# Reading a nanobody interface on an SCP2 domain

The surface this binder covers is largely helical, with greasy side chains lying among polar groups and exposed backbone. It belongs to an SCP2 sterol-binding domain-containing protein from Pedomonas, and the binder is a nanobody. Every structure and binding effect described here is a computational prediction; none was measured.

Target sequence: MTLAELTEKLRGKAREDLGLRKTIKLDFGNEGIIRFDGTTTPNTVSNDDGPADCTIKVKLADFLDIMTGRKSAQAAFLFGKVRVEGDMGVAMQLSRLVG

Starting nanobody: QVQLQESGGGLVQPGGSLRLSCAASGRTSSSDASSWFRQAPGKEREFVAVAFWAIGRIFYADSVQGRFTVSRDDAKNTVYLQMNSLKPEDTAVYYCAIILASSRFFKPDYWGQGTQVTVSS

Modelled complex:
């Protein structure tokens, strides 16, 4: 699954109001960015960099494994494969977008 | 299967303190994360704190940072929330929760029933 395919998948989920009211940035490093804006109606998803309430730094391949259930986000965080910057409470709601 | 029961809520004056307890029964792991949430009337449930015991890291919501402290007693399978310098804005039903180490996301897998904390003159 490419960044573009993942972006469209998440954009489809974001058309619902997910109740987040916050911004989440998925930072895949040199593989790109997906930024979710939960402050708008409908919620939006883009590939543009920008500020976010919570930034999750992870390799794209690892994130795809988390989405498909092959890896645990908590385990990846404990082992340093996922880094969380900003509001941890927002990170705890990530499953509303990607779950 | 895990069951969680909070206790220690009550009525307290502004500036006061309370300690909430969250007793767990059933199968648990020391690698599971423990968390606290709260819900005030007419508001959405909001994050208070989370402790990732396996790596010794504890995160707090900005609104409680420096006033609330999470700890645990592994022998009693109990997690605590020490709440100091309480304000009327802290009035809410408080919930403990567990995030399994195997969970796909940081989403709580088990929730307690809640305990009421009321901060009023």
């Amino acid at each position: 699954m490419t960044l573009a395919e993942l972006t469209e998948k998440l954009r489809g989920k974001a058309r619902e109001d997910l109740g987040l009211r916050k911004t989440i940035k998925l930072d895949f490093g040199n593989e790109g960015i997906i930024r979710f804006d939960g402050t708008t109606t409908p919620n939006t998803v883009s590939n543009d960099d920008g500020p976010a309430d919570c930034t999750i730094k992870v390799k794209l391949a690892d994130f795809l494994d988390i989405m498909t259930g092959r890896k645990s986000a908590q385990a990846a965080f404990l082992f340093g494969k996922v880094r969380v910057e900003g509001d941890m409470g927002v990170a705890m709601q990530l499953s509303r977008l990607v779950g | 299967q895990v069951q969680l029961q909070e206790s220690g809520g009550g009525l307290v004056q502004p500036g006061g303190s309370l300690r909430l307890s969250c007793a767990a029964s059933g199968r648990t792991s020391s690698s599971d994360a423990s968390s606290w949430f709260r819900q005030a009337p007419g508001k959405e449930r909001e994050f208070v704190a989370v402790a990732f015991w396996a790596i010794g890291r504890i995160f707090y919501a900005d609104s409680v940072q420096g006033r609330f402290t999470v700890s645990r007693d592994d022998a009693k399978n109990t997690v605590y929330l020490q709440m100091n310098s309480l304000k009327p804005e802290d009035t809410a039903v408080y919930y403990c929760a567990i995030i399994l180490a195997s969970s796909r996301f940081f989403k709580p897998d088990y929730w307690g029933q809640g305990t009421q904390v009321t901060v009023s003159s």

Residues are numbered sequentially along each chain, not by an antibody scheme, and belong to the binder unless marked as the target's. Each design is built on, and compared with, the best design so far, initially the starting nanobody.

## Design 1: p.Arg104Ala

What happens when p.Arg104Ala cuts a long, charged CDR3 side chain to a methyl group? Predicted stability hardly changes. Arg104 hydrogen-bonds to the backbone of the target's Ile66, Met67 and Ala73, whereas alanine only grazes this patch. Those bonds may do little more than replace bonds to water.

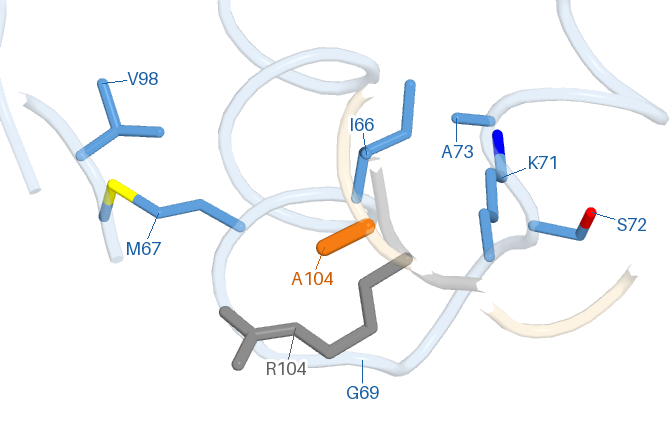
The p.Arg104Ala substitution near the target's Ile66, Met67 and Ala73, with the old side chain gray, the new one orange and target residues blue. Here and below, any dashes link polar atoms that lie close in one sampled model; the text follows the consensus of the predictions, so the two can differ.

## Design 2: p.Ser35Lys

How does a lysine fare in CDR1, with p.Ser35Lys? It is predicted to destabilize the complex. Both residues merely brush the target's Met92, but Phe37 and Ile99 now lose their packing against that methionine. A long, charged chain probably disturbs this greasy cluster.

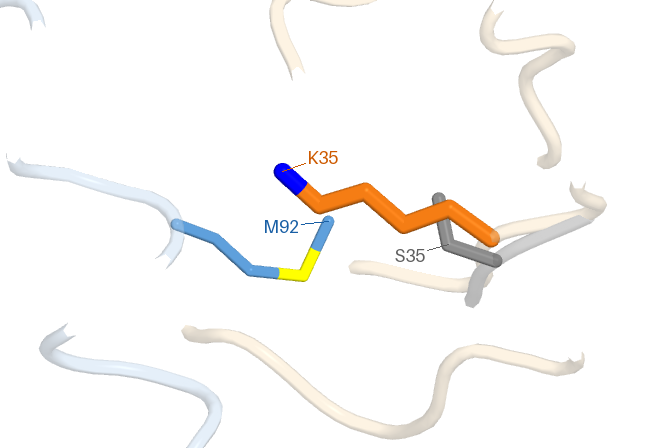
The p.Ser35Lys substitution beside the target's Met92.

## Design 3: p.Val50Thr

What does p.Val50Thr do by trading a CDR2 methyl for a hydroxyl? The calculation is indifferent. Valine packs against the target's Met92 and the similarly shaped threonine only skims it, so this contact appears to matter little.

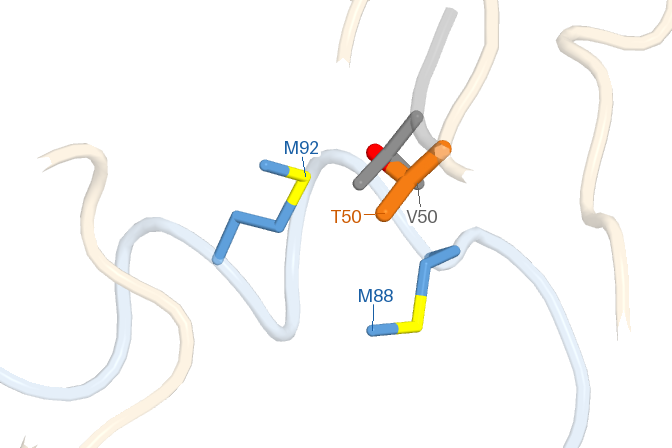
The p.Val50Thr substitution with the target's Met88 and Met92.

## Design 4: p.Phe106Ser

What follows when p.Phe106Ser makes a CDR3 aromatic small and polar? The calculation disfavors it. Phe106 nestles among the target's Ala73, Gln74, Phe77, Val84, Met88, Ala91 and Met92. Serine cannot span this mostly hydrophobic hollow and likely leaves it unfilled.

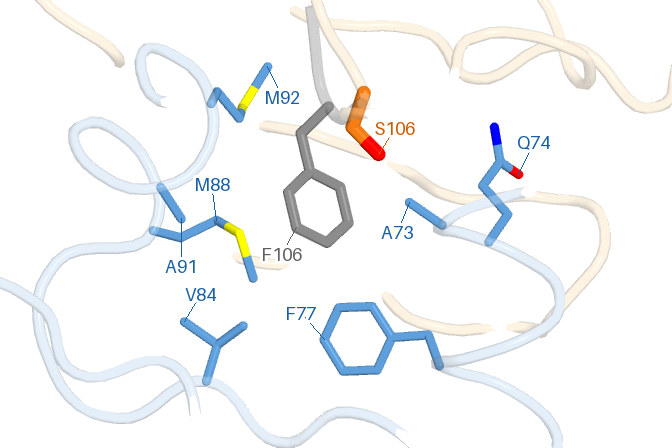
The p.Phe106Ser substitution amid the target's Phe77, Val84, Met88, Ala91 and Met92.

## Design 5: p.Ile55Trp/p.Ile99Leu

How does p.Ile55Trp/p.Ile99Leu fare, enlarging a CDR2 residue and reshaping one in CDR3? The pair is predicted to destabilize the complex. Trp55 keeps isoleucine's contact with the target's Leu78 but loses its Phe77. Leu99 still meets the target's Met92, without the former backbone hydrogen bond to its Gln74. Either substitution could be responsible.

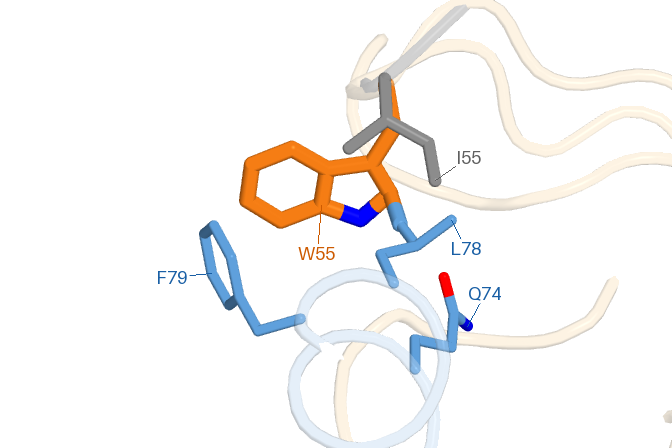
The p.Ile55Trp substitution near the target's Gln74, Leu78 and Phe79, with the old binder laid onto the new pose.

## Design 6: p.Phe59Leu/p.Phe106His

What if p.Phe59Leu/p.Phe106His replaces phenylalanines in both CDR2 and CDR3? This combination is disfavored by the calculation. Leu59 preserves packing on the target's Phe77 and Met88, while His106 retains only the target's Ala73 and Gln74. A polar ring probably suits the hollow poorly, consistent with design 4, though Leu59 may contribute.

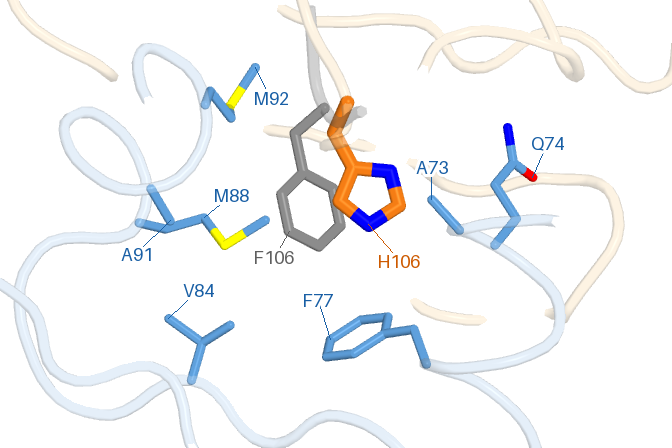
The p.Phe106His substitution with the target's Ala73, Gln74, Phe77 and Met88.

## Design 7: p.Ser102Asp

What does a negative charge in CDR3 do, with p.Ser102Asp? It leaves predicted stability about level. Serine scarcely reaches the target's Ser72, while Asp102 makes a backbone hydrogen bond to it. An extra bond in a model need not bring a net gain.

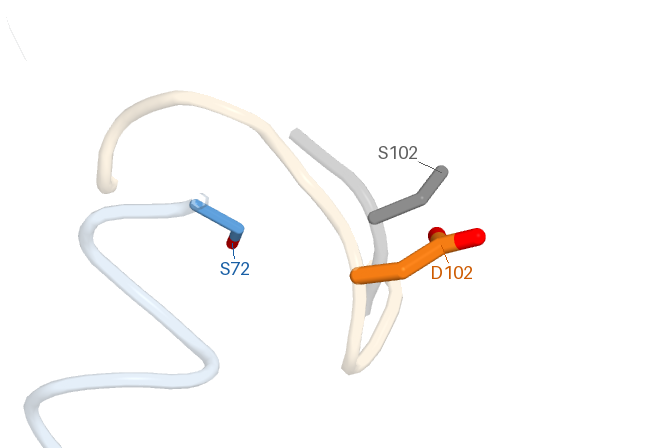
The p.Ser102Asp substitution beside the target's Ser72.

## Design 8: p.Ile55Leu/p.Phe105Gly

What comes of p.Ile55Leu/p.Phe105Gly, an isomer swap in CDR2 plus the removal of a CDR3 side chain? It is predicted to destabilize the complex severely. Leu55 keeps the target's Phe77 and Leu78, but glycine surrenders Phe105's packing on the target's Ile66, Ser95, Val98 and Gly99. Phe106 also loses part of its hollow. The missing ring and a floppier loop are the likelier causes, although neither substitution is tested alone.

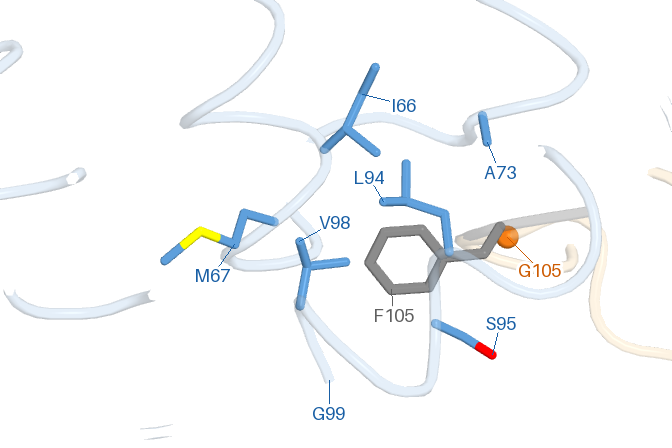
The p.Phe105Gly substitution near the target's Ile66, Ser95, Val98 and Gly99.

## Design 9: p.Arg104Pro/p.Phe105Trp

How does CDR3 take a proline beside a larger aromatic, in p.Arg104Pro/p.Phe105Trp? The calculation finds little difference. Proline gives up arginine's hydrogen bonds, while Trp105 reaches the target's Ile56, Phe63, Ile66, Val82, Leu94 and Val98. There seems to be room for a big ring at 105, though gains and losses may be cancelling.

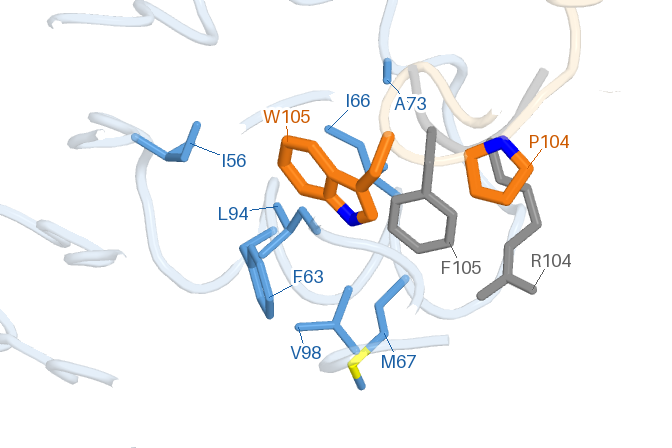
The p.Arg104Pro/p.Phe105Trp substitutions with the target's Ile56, Phe63, Ile66, Leu94 and Val98.

## Design 10: p.Ser35Thr/p.Ile99Leu

What about p.Ser35Thr/p.Ile99Leu, conservative changes in CDR1 and CDR3? Together they are predicted to be neutral. Thr35, like serine, just brushes the target's Met92. Leu99 shifts its packing from that methionine to the target's Gln74 and keeps the backbone bond. Its tolerance here casts suspicion on Trp55 in design 5.

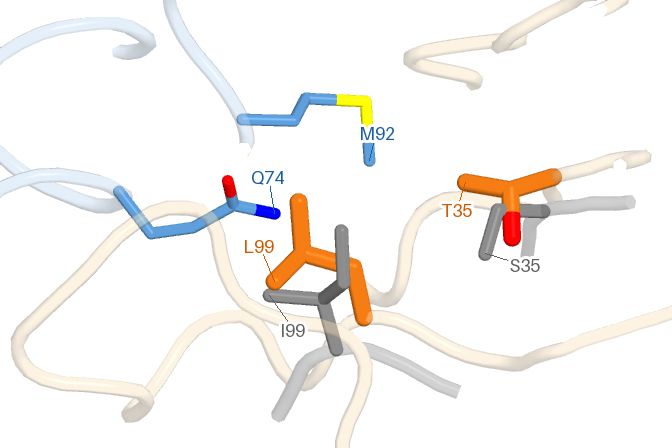
The p.Ser35Thr/p.Ile99Leu substitutions with the target's Gln74 and Met92.

## Design 11: p.Phe59Asn/p.Phe105Ile

How does p.Phe59Asn/p.Phe105Ile do, with an amide in CDR2 and a branched chain in CDR3? The calculation disfavors the pair. Asn59 keeps the target's Met88 but loses its Phe77, which Arg57 now touches. Ile105 packs only on the target's Ser95. Both sites lose hydrophobic coverage, so the blame cannot be divided.

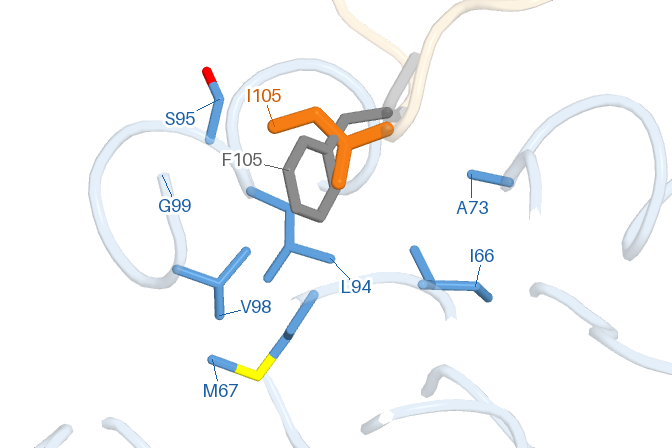
The p.Phe105Ile substitution near the target's Ile66, Ser95 and Val98.

## Design 12: p.Arg104Tyr

What happens when p.Arg104Tyr exchanges a CDR3 charge for a phenol ring? It is predicted to stabilize the complex, and this becomes the best design so far. Tyr104 hydrogen-bonds to the backbone of the target's Met67 and Val98, and packs against both as well as its Ser95 and Gly99. Arginine also bonded to backbone, so the advantage plausibly lies in combining such bonds with a well-seated ring.

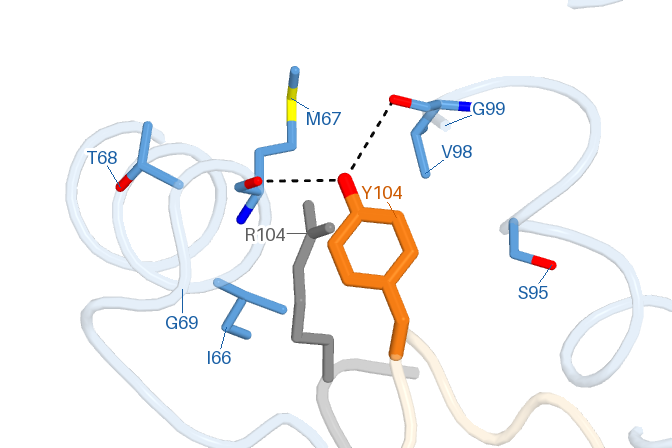
The p.Arg104Tyr substitution with the target's Met67, Ser95, Val98 and Gly99.

## Design 13: p.Ser31Asn

With Tyr104 carried forward, what does p.Ser31Asn do in CDR1? The calculation shows no real preference. Serine and asparagine both have only marginal contact with the target's Gln74.

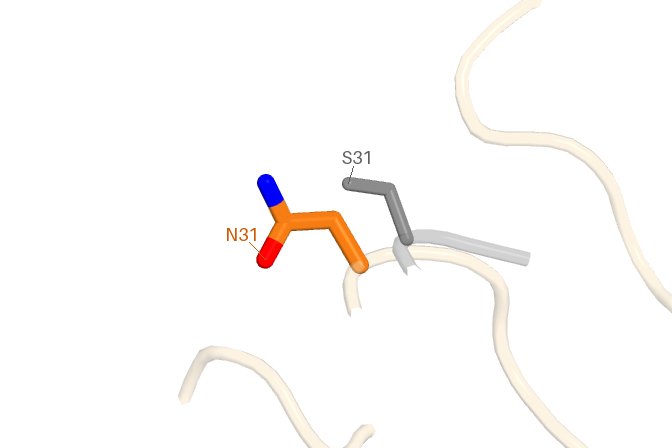
The p.Ser31Asn substitution, with no target residue close enough to draw.

## Design 14: p.Ser31Thr

And a branched side chain there, with p.Ser31Thr? Predicted stability is essentially unchanged. Threonine also just grazes the target's Gln74, suggesting that this position is too peripheral for small polar swaps to count.

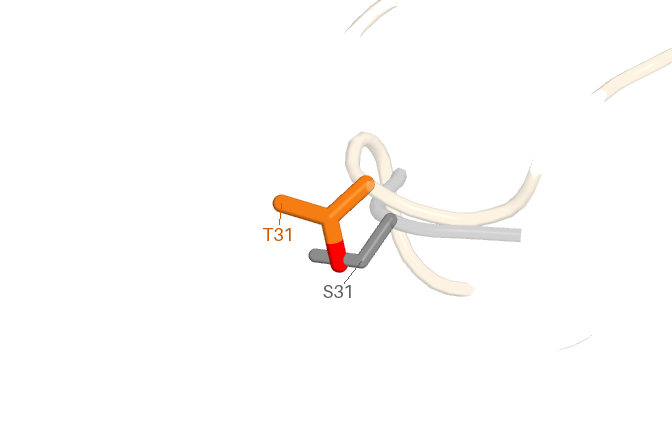
The p.Ser31Thr substitution, with no target residue near enough to show.

## Design 15: p.Tyr104Ile/p.Phe105Pro

What if p.Tyr104Ile/p.Phe105Pro makes neighboring CDR3 aromatics aliphatic? The calculation strongly disfavors it. Ile104 loses tyrosine's hydrogen bonds and close packing. Phe105 lies against the target's Phe63, Ile66, Met67, Leu94 and Val98 in the best design so far, whereas proline reaches only its Ile66 and Ala73. Proline may also distort the loop.

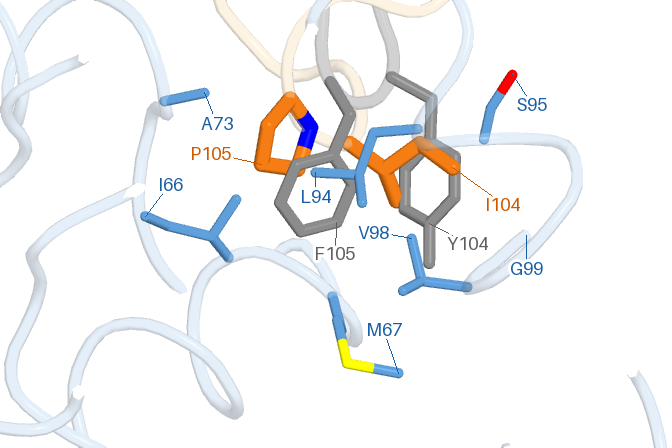
The p.Tyr104Ile/p.Phe105Pro substitutions near the target's Ile66, Met67, Leu94 and Val98.

## Design 16: p.Tyr104Trp

How does a larger ring compare, with p.Tyr104Trp? It is predicted to destabilize the complex sharply. Trp104 still packs on the target's Met67, Ser95 and Val98, but the hydrogen bonds disappear, and Phe105 shifts off the target's Phe63, Met67 and Val98. Tryptophan lacks the hydroxyl and seems to crowd its neighbor, so aromatic character alone is not enough.

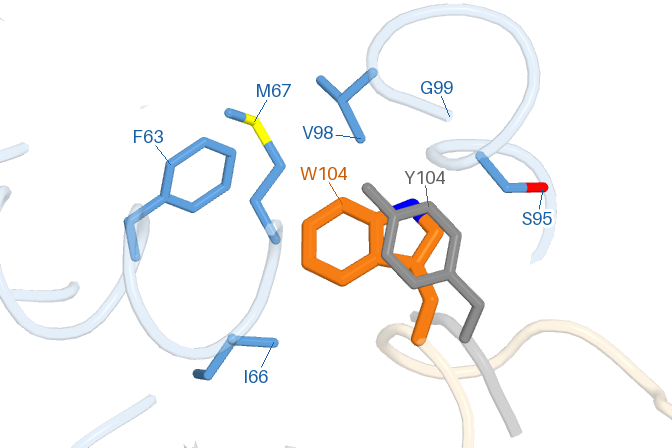
The p.Tyr104Trp substitution with the target's Phe63, Met67, Ser95 and Val98.

## Design 17: p.Asp32Tyr/p.Lys107Arg

What results from p.Asp32Tyr/p.Lys107Arg, a ring for an acid in CDR1 and one base for another in CDR3? The pair is favored by the calculation and joins Tyr104 in the best design so far. Asp32 has no steady contact, whereas Tyr32 packs on the target's Gln74. Arg107, like lysine, rests on the target's Ser95. Backbone bonding to that glutamine passes from Ile99 and Leu100 to Phe105. The new ring is a plausible contributor, but neither substitution is isolated.

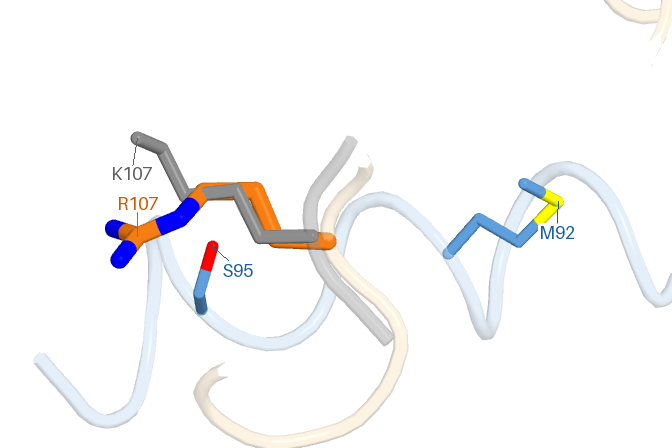
The p.Lys107Arg substitution beside the target's Met92 and Ser95.

## Design 18: p.Tyr104Arg/p.Phe105Tyr

What does p.Tyr104Arg/p.Phe105Tyr do by restoring arginine and moving the phenol one place along CDR3? It is predicted to destabilize the complex. Arg104 bonds to the backbone of the target's Met67 and Gly99 without tyrosine's packing. Tyr105 keeps the target's Ile66 and Val98 but loses its Phe63, Met67 and Leu94. Undoing design 12 may suffice to explain this, although a hydroxyl could also sit badly in that greasy patch.

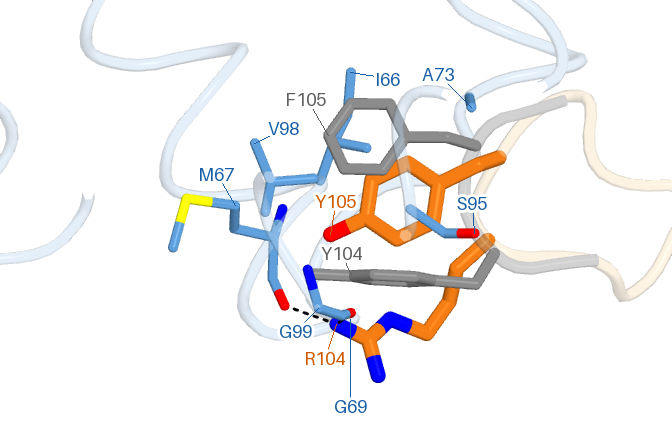
The p.Tyr104Arg/p.Phe105Tyr substitutions with the target's Ile66, Met67, Val98 and Gly99.

## What this target wants

The overall best is design 17, carrying p.Asp32Tyr/p.Arg104Tyr/p.Lys107Arg. The calculation strongly favors it over the starting nanobody and models its interface confidently.

Final nanobody: QVQLQESGGGLVQPGGSLRLSCAASGRTSSSYASSWFRQAPGKEREFVAVAFWAIGRIFYADSVQGRFTVSRDDAKNTVYLQMNSLKPEDTAVYYCAIILASSYFFRPDYWGQGTQVTVSS

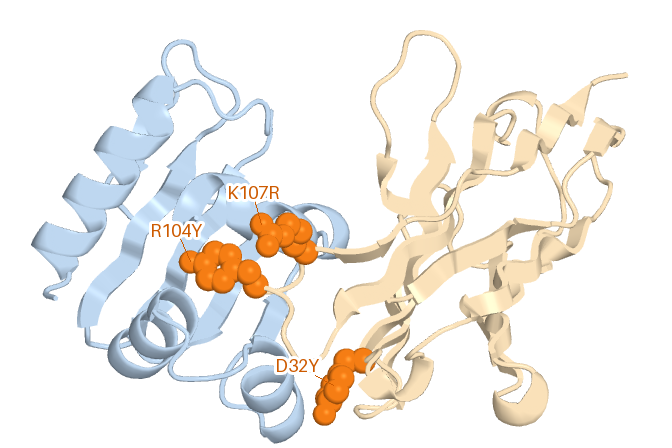
The final complex, with the target pale blue, the binder pale orange and side chains that differ from the start as orange spheres.

The predictions favor three neighboring CDR3 aromatics. Position 104 does best with tyrosine, which both packs against the target's Met67 and Val98 and bonds to their backbone. Position 105 suits a large hydrophobic ring facing the target's Phe63, Ile66 and Leu94. Position 106 prefers phenylalanine against the target's Phe77, Met88, Ala91 and Met92.

Around this core, the models keep hydrophobic Phe52, Ile55 and Phe59 over the target's Phe77, and Phe37, Phe47 and Ile99 around its Met92. Tyr32 and Arg107 are favored as a pair. The modest swaps at 31, 50 and 102 make little predicted difference.

The calculations argue against lysine at 35, tryptophan at 104 and serine at 106. Designs with histidine at 106, a non-aromatic residue at 105 or tryptophan at 55 are also disfavored, though each carries a second substitution.